# Mutating a nanobody against a YggU family protein

The target is a YggU family protein from the Parcubacteria group.

Target sequence: MYIKVEVLAGAKEESVEKTGCDSFVISVREKAEQNSANRRILELIRTEFGGRGVVVKIISGHHSPRKILSVEKPPPRRPAEEARKNPPEKRDLK

Starting nanobody binder, numbered sequentially along its chain: QVQLVESGGGLVQAGGSLRLSCAASGRTDSIAAMGWFRQAPGKEREFVAAIRLISGRTYYADSVKGRFTISRDNAKNTVYLQMNSLKPEDTAVYYCAARSNMTGSYSNEEYYDYWGQGTQVTVSS

Predicted starting complex, target first:
């Protein structure tokens, strides 16, 4: 699937905000035009789409504040597994 | 532009169960997560539970873990709070809330953009 992101580089705080069904605004502390900024954007999006096995790539806009990313989720491995087995959200109340 | 409507509140005896529903309507495309807060008389509003709508990841206050379950039906733009093993201490007005921010603490009400009017839950001893 494809998503649209607008990047606010050099921000004081990181954030991800959903602005539409496939659109987001992302703030990162890294400066614009740095490999670290793009890497952090990919990490933030991967986390928001479920983390494990999620693959995120920049399709266009590598050097632009307006980017298109591809997001591929892994197929559901255990969609109905009981909560006893390693629940996904051990850190979820922070 | 987003309306949240809670339902399912009422009076129940201790040890009983209730299921709350919250339906979102209007411009829901920007909603990233929904949750529940509650306020007892004379107390500050406190976090109960939240769910991320994309991933389904859930968050619970310690006081309700193991008793309450939040779930979602994205096709209906609705979240549910299943409340089991209810105690008199659970008596409160329960508020549904929705947010577009995906990174701020889910227990911090300041990150929630839209709020319902609340539904009363009363647990008698």
């Amino acid at each position: 699937m494809y998503i649209k992101v607008e990047v606010l580089a050099g921000a004081k705080e990181e954030s991800v905000e959903k602005t539409g069904c496939d659109s987001f605004v992302i703030s990162v502390r890294e400066k614009a035009e740095q490999n670290s900024a793009n890497r952090r954007i990919l990490e933030l999006i991967r986390t928001e789409f479920g983390g494990r096995g999620v693959v995120v790539k920049i399709i266009s806009g590598h050097h632009s504040p307006r980017k298109i990313l591809s997001v591929e989720k892994p197929p559901p491995r255990r969609p109905a597994e009981e909560a006893r087995k390693n629940p996904p959200e051990k850190r979820d109340l922070k | 532009q987003v309306q949240l409507v809670e339902s399912g509140g009422g009076l129940v005896q201790a040890g009983g169960s209730l299921r709350l529903s919250c339906a979102a309507s209007g411009r829901t495309d920007s909603i990233a997560a929904m949750g529940w807060f509650r306020q007892a008389p004379g107390k500050e509003r406190e976090f109960v539970a939240a769910i991320r709508l994309i991933s389904g990841r859930t968050y619970y206050a310690d006081s309700v873990k193991g008793r309450f379950t939040i779930s979602r039906d994205n096709a209906k733009n609705t979240v549910y709070l299943q409340m089991n093993s209810l105690k008199p201490e659970d008596t409160a007005v329960y508020y549904c809330a929705a947010r577009s921010n995906m990174t701020g603490s889910y227990s911090n009400e300041e990150y929630y953009d839209y709020w319902g009017q609340g539904t009363q839950v009363t647990v008698s001893s």

Every structure and outcome here is a computed prediction, with no laboratory measurement behind it.

## Ser100→Gly

The binder's Ser100, in CDR3, hydrogen-bonds to target Glu17 and pairs backbones with target Lys18. Is Ser100→Gly bad news for binding?

Result: Yes, predicted binding is far worse, so serine stays. The backbone bond survives, but the Glu17 bond disappears and the binder shifts. Losing the hydroxyl and loosening the loop may both contribute.

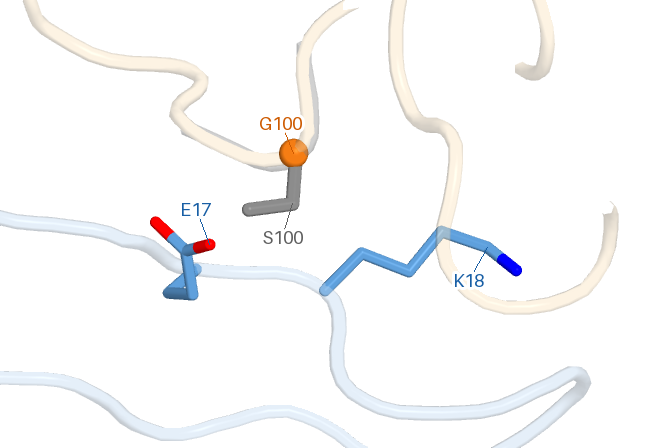
Ser100→Gly beside target Glu17 and Lys18, with the old side chain gray, the new residue orange and the target blue. Dashes in these pictures mark polar contacts in a single prediction; the description keeps to bonds found in a majority of the models.

## Ile54→Val

In CDR2, Ile54 rests against target Lys18, Phe24 and Phe49. True or false: Ile54→Val weakens binding.

Result: True, it is predicted to bind far less well, and isoleucine stays. The binder moves, and valine reaches only Phe49. One carbon shorter, it probably underfills this largely hydrophobic patch.

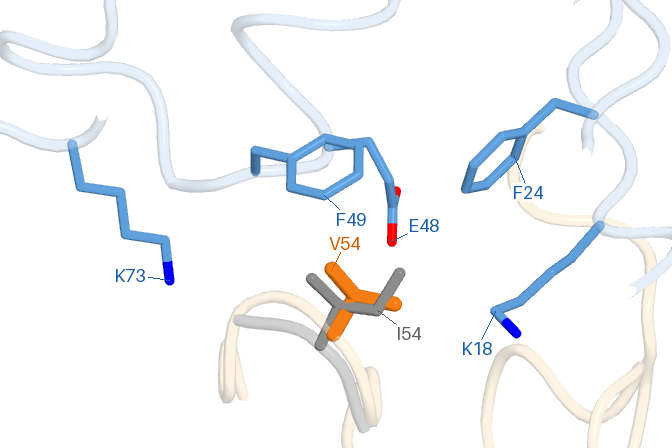
Ile54→Val with target Lys18, Phe24 and Phe49.

## Ser30→Ile

Ser30, in CDR1, lies against target Thr19. Would Ser30→Ile hurt how the binder sticks?

Result: No, it is predicted to help, and it is carried forward. Isoleucine meets the same threonine as the binder repositions, so the contacts alone do not explain the gain.

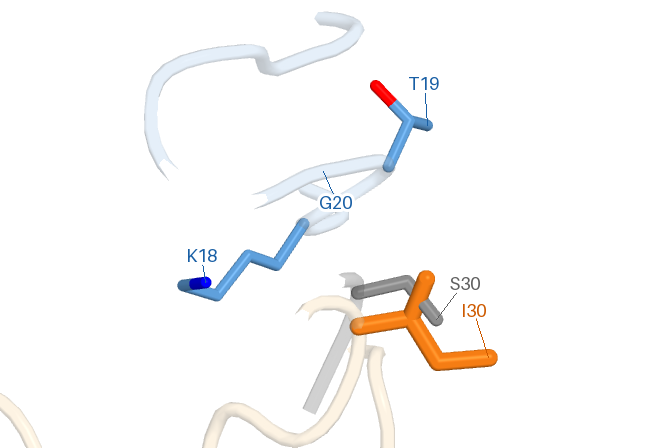
Ser30→Ile with target Lys18, Thr19 and Gly20.

## Arg27→Ser

Arg27, in CDR1, only grazes target Thr19. Would Arg27→Ser count as an affinity-maturing mutation?

Result: No, predicted affinity stays flat, and arginine remains. The binder shifts and serine makes no lasting contact, suggesting that the arginine contributes little here.

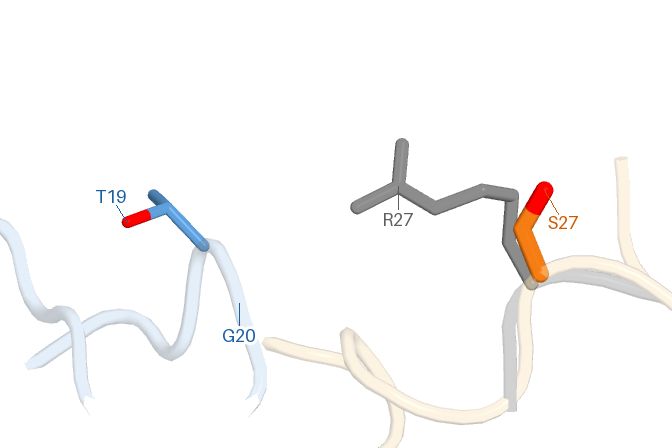
Arg27→Ser with target Thr19 and Gly20.

## Asp29→Tyr

Asp29, in CDR1, makes a backbone hydrogen bond to target Lys18 and leans on target Gly20 and Cys21. What is the expected outcome of Asp29→Tyr?

Result: Binding is predicted to be impaired relative to the best design so far, so aspartate stays. Tyrosine keeps the same partners, but the binder sits differently, perhaps to accommodate the bulky ring.

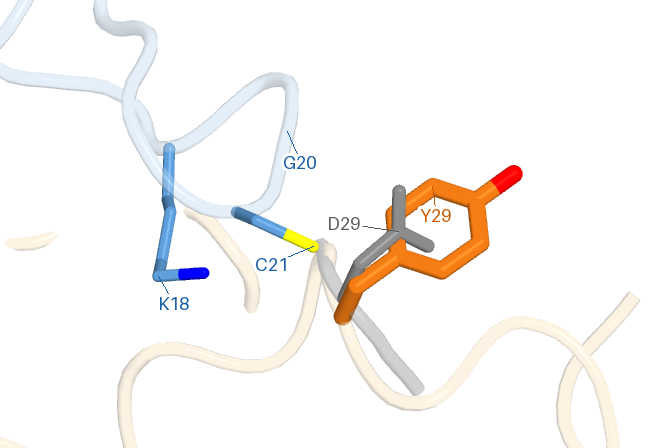
Asp29→Tyr with target Lys18, Gly20 and Cys21.

## Arg27→Leu

The binder's Arg27 still just brushes target Thr19. Is Arg27→Leu bad news for binding?

Result: No, the prediction is neither good nor bad, and arginine stays. Like serine, leucine finds no steady partner, so a hydrophobic side chain seems to have nothing to grip here.

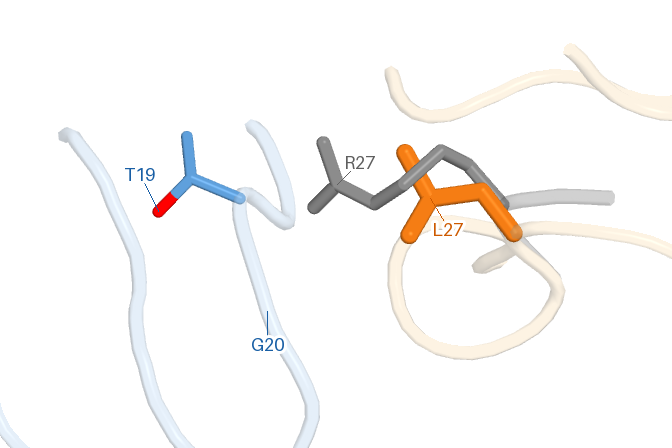
Arg27→Leu with target Thr19 and Gly20.

## Thr103→Ser

Thr103, in CDR3, touches target Ser15 and Val16 and hydrogen-bonds to the Val16 backbone. True or false: with Thr103→Ser, the binder no longer binds as well.

Result: False, it is predicted to bind about as well, though threonine stays. Serine loses the packing against Val16 but keeps the Ser15 contact and the hydrogen bond, suggesting that threonine's methyl group is dispensable.

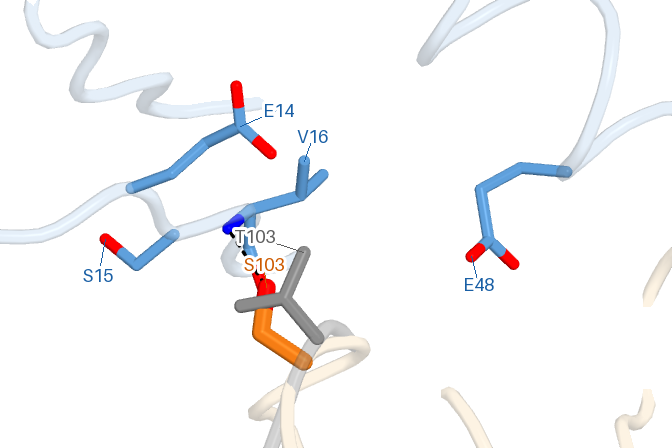
Thr103→Ser with target Ser15 and Val16.

## Asn101→Leu

Asn101, in CDR3, skims target Ser15, Val16 and Glu17. Would Asn101→Leu hurt the binder's hold?

Result: No, it is expected to help, and leucine joins Ile30 in the best design so far. Its contacts are equally faint and do not explain the gain. A nonpolar side chain may help the loop settle beside this target strand.

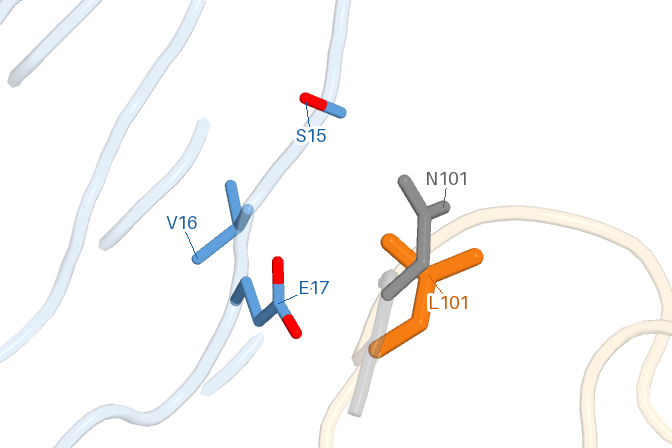
Asn101→Leu with target Ser15, Val16 and Glu17.

## Arg57→Ile

Arg57, in CDR2, has no stable contact with the target. Would Arg57→Ile mature affinity?

Result: No, modelled affinity is about the same, and arginine stays. Although the binder moves, isoleucine also finds no partner, as expected for a position outside the interface.

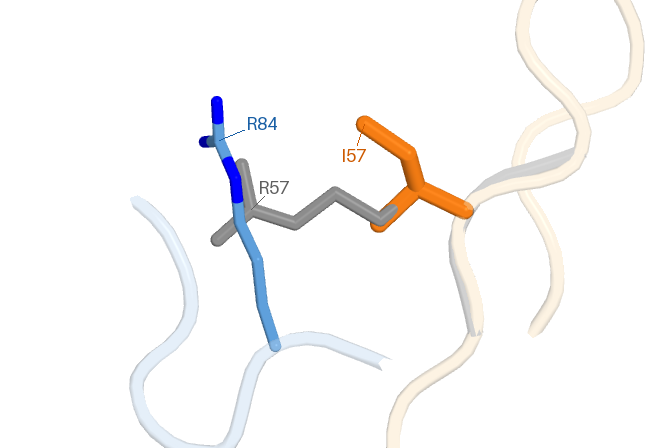
Arg57→Ile with target Arg84, the old binder laid onto the new pose.

## Ile54→Asp

The binder's Ile54 nestles against target Lys18, Phe24 and Phe49, and now also makes a backbone hydrogen bond to target Lys73. How should Ile54→Asp compare with the best design so far?

Result: Predicted binding is greatly impaired, and isoleucine stays. This design cannot be placed reliably on the target, so its contacts are unknown. Burying a short, charged side chain against two phenylalanines is probably costly.

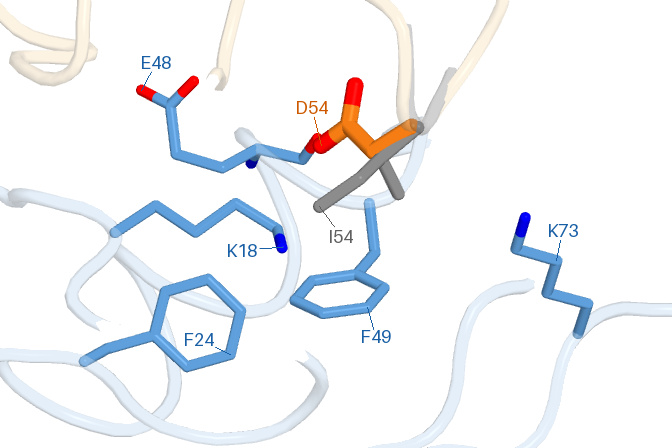
Ile54→Asp laid onto the earlier design's pose, with target Lys18, Phe24, Phe49 and Lys73.

## Tyr106→Arg

Tyr106, in CDR3, makes glancing contact with target Glu48. Is Tyr106→Arg bad news for binding?

Result: No, predicted binding hardly changes, and tyrosine stays. Arginine forms no salt bridge with Glu48 and only brushes target Leu93, which suggests a peripheral position.

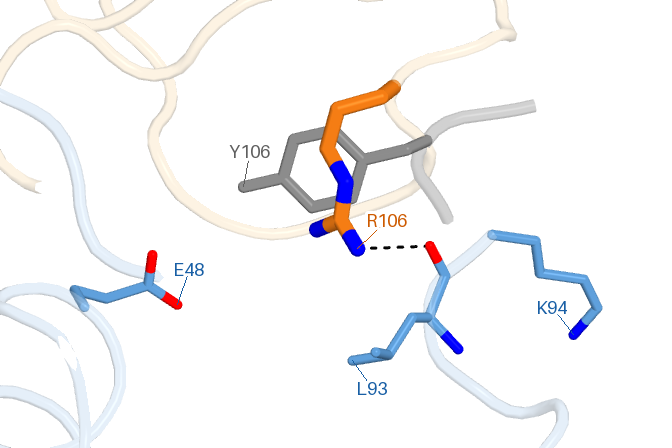
Tyr106→Arg with target Glu48, Leu93 and Lys94.

## Leu101→Met

The binder's Leu101 lightly touches target Ser15, Val16 and Glu17. True or false: Leu101→Met weakens binding.

Result: False, it is expected to bind about as well, and leucine stays. The binder shifts and methionine lies more closely against Ser15 and Glu17. Nonpolar character may matter more than these particular contacts.

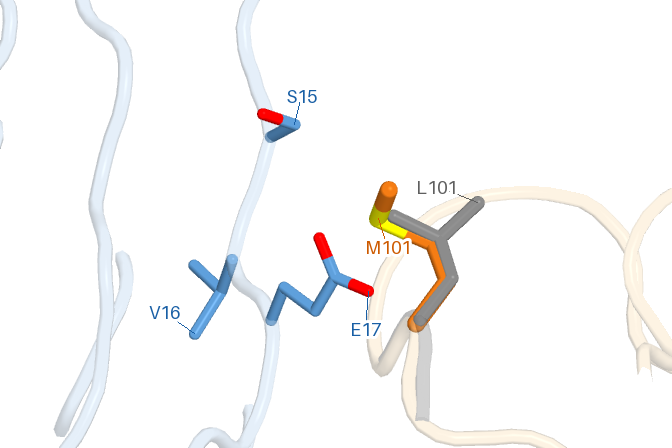
Leu101→Met with target Ser15, Val16 and Glu17.

## Ala33→Gly

Ala33, in CDR1, makes no sustained contact with the target. Would Ala33→Gly hurt how the binder sticks?

Result: No, it is predicted to help, and it is carried forward with Ile30 and Leu101. Glycine has no steady partner either, so contacts offer no explanation. Removing the methyl group might let the neighboring loops settle more comfortably.

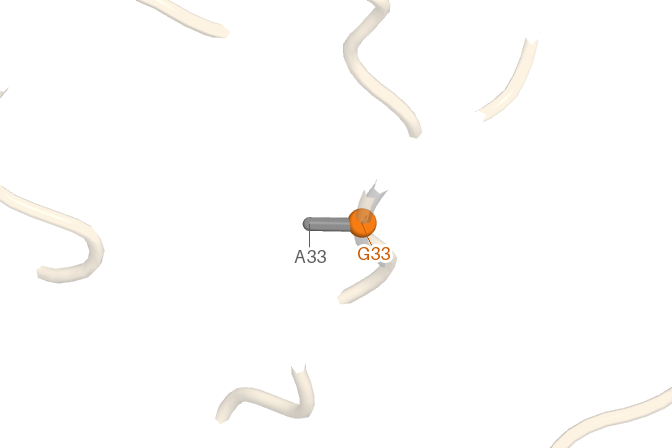
Ala33→Gly, with no target residue close enough to be drawn.

## Ile30→Ser

The binder's Ile30 sits against target Thr19. Would Ile30→Ser, which restores the starting residue, mature affinity?

Result: No, computed affinity stays flat, and isoleucine remains. Serine still meets Thr19, while binder Arg27 loses a hydrogen bond it has acquired to that residue's backbone. Isoleucine's earlier advantage apparently depends on the rest of the design, which now includes Leu101 and Gly33.

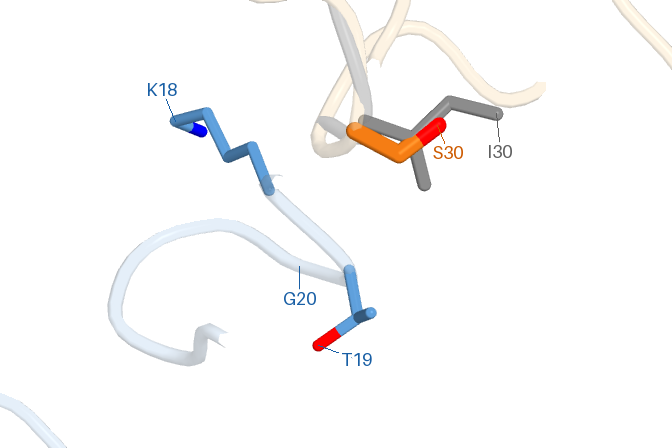
Ile30→Ser with target Lys18, Thr19 and Gly20.

## Leu101→Asp

The binder's Leu101 remains in loose contact with target Ser15, Val16 and Glu17. What outcome is expected from Leu101→Asp?

Result: Predicted binding is severely impaired, so leucine stays. Aspartate grazes only Val16 and Glu17, and the binder shifts. Its Arg27 loses the bond to target Thr19, its Ser100 the packing against Glu17, and its Thr103 the packing against Val16. Repulsion between aspartate and Glu17 plausibly unsettles the contacts along the strand.

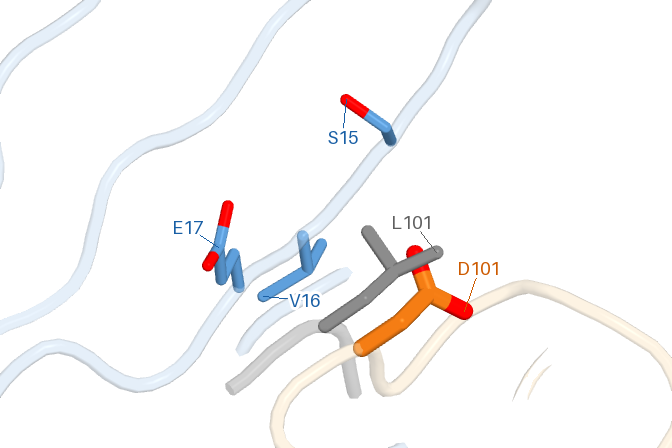
Leu101→Asp with target Ser15, Val16 and Glu17.

## Ile54→Pro

The binder's Ile54 contacts target Lys18, Phe24 and Phe49, with a backbone bond to target Lys73. Is Ile54→Pro bad news for binding?

Result: Yes, predicted binding is worse, and isoleucine stays. Proline keeps only the Phe49 contact, and as the binder moves, its Thr103 gains one with target Glu48. Like valine, proline probably lacks the reach to cover the patch.

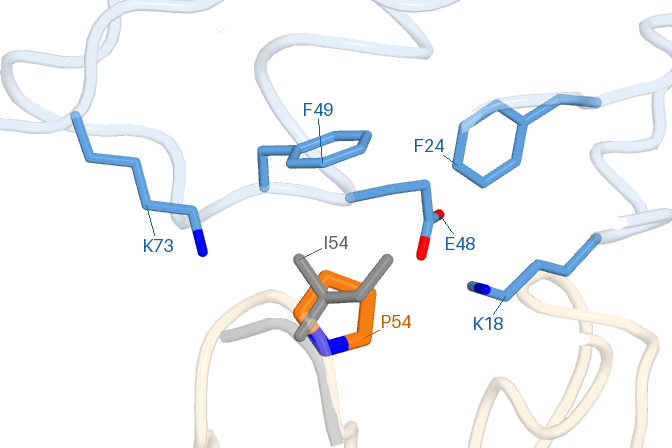
Ile54→Pro with target Lys18, Phe24, Phe49 and Lys73.

## Leu101→His

The binder's Leu101 just reaches target Ser15, Val16 and Glu17. True or false: with Leu101→His, binding falls below that of the best design so far.

Result: True, it is predicted to bind less well, and leucine stays. Histidine presses against Glu17, yet closer contact brings no benefit. Its polar ring may suit this position less than a nonpolar chain does.

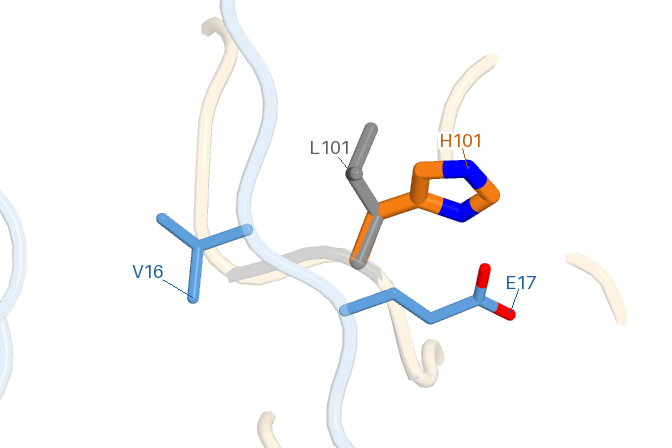
Leu101→His with target Val16 and Glu17, the old binder laid onto the new pose.

## The design with Ser30→Ile, Ala33→Gly and Asn101→Leu

The best design overall carries these three mutations. It is predicted to bind far better than the starting nanobody, and its interface is modelled with confidence.

Final sequence: QVQLVESGGGLVQAGGSLRLSCAASGRTDIIAGMGWFRQAPGKEREFVAAIRLISGRTYYADSVKGRFTISRDNAKNTVYLQMNSLKPEDTAVYYCAARSLMTGSYSNEEYYDYWGQGTQVTVSS

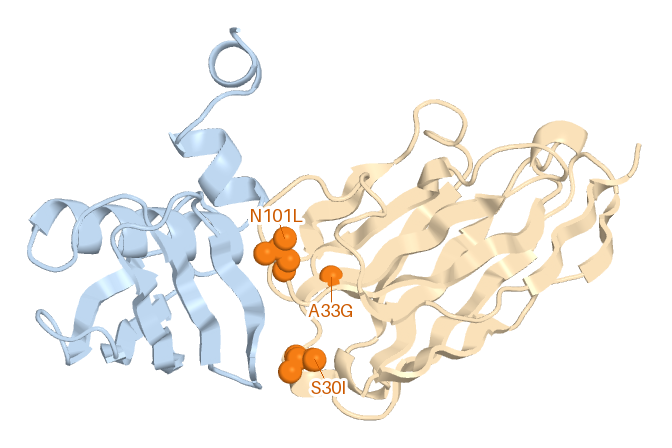
The whole final complex, with the target pale blue, the binder pale orange and the side chains that differ from the start as orange spheres.

## What does this target want from a binder?

The predictions favor a binder that follows the target strand from Ser15 to Gly20. Binder Ser100 and Met102 pair backbones with target Lys18 and Val16, supported by binder Asp29 and Thr103. Serine at 100, which also bonds to target Glu17, is strongly preferred to glycine, while either threonine or serine serves at 103.

They also favor isoleucine at binder position 54, spanning target Lys18, Phe24 and Phe49. Binder Met102 shares Phe24, and binder Arg52 forms a salt bridge with target Glu48, though neither is tested by mutation.

Faint or absent contacts can still matter: the binder does best with nonpolar leucine or methionine at 101, and with glycine rather than alanine at 33. Isoleucine at 30 helps in one setting and is neutral in another, while positions 27, 57 and 106 tolerate the replacements tried.

The predictions argue against shorter or charged side chains at binder position 54, polar and especially acidic ones at 101, glycine at 100 and a bulky tyrosine at 29.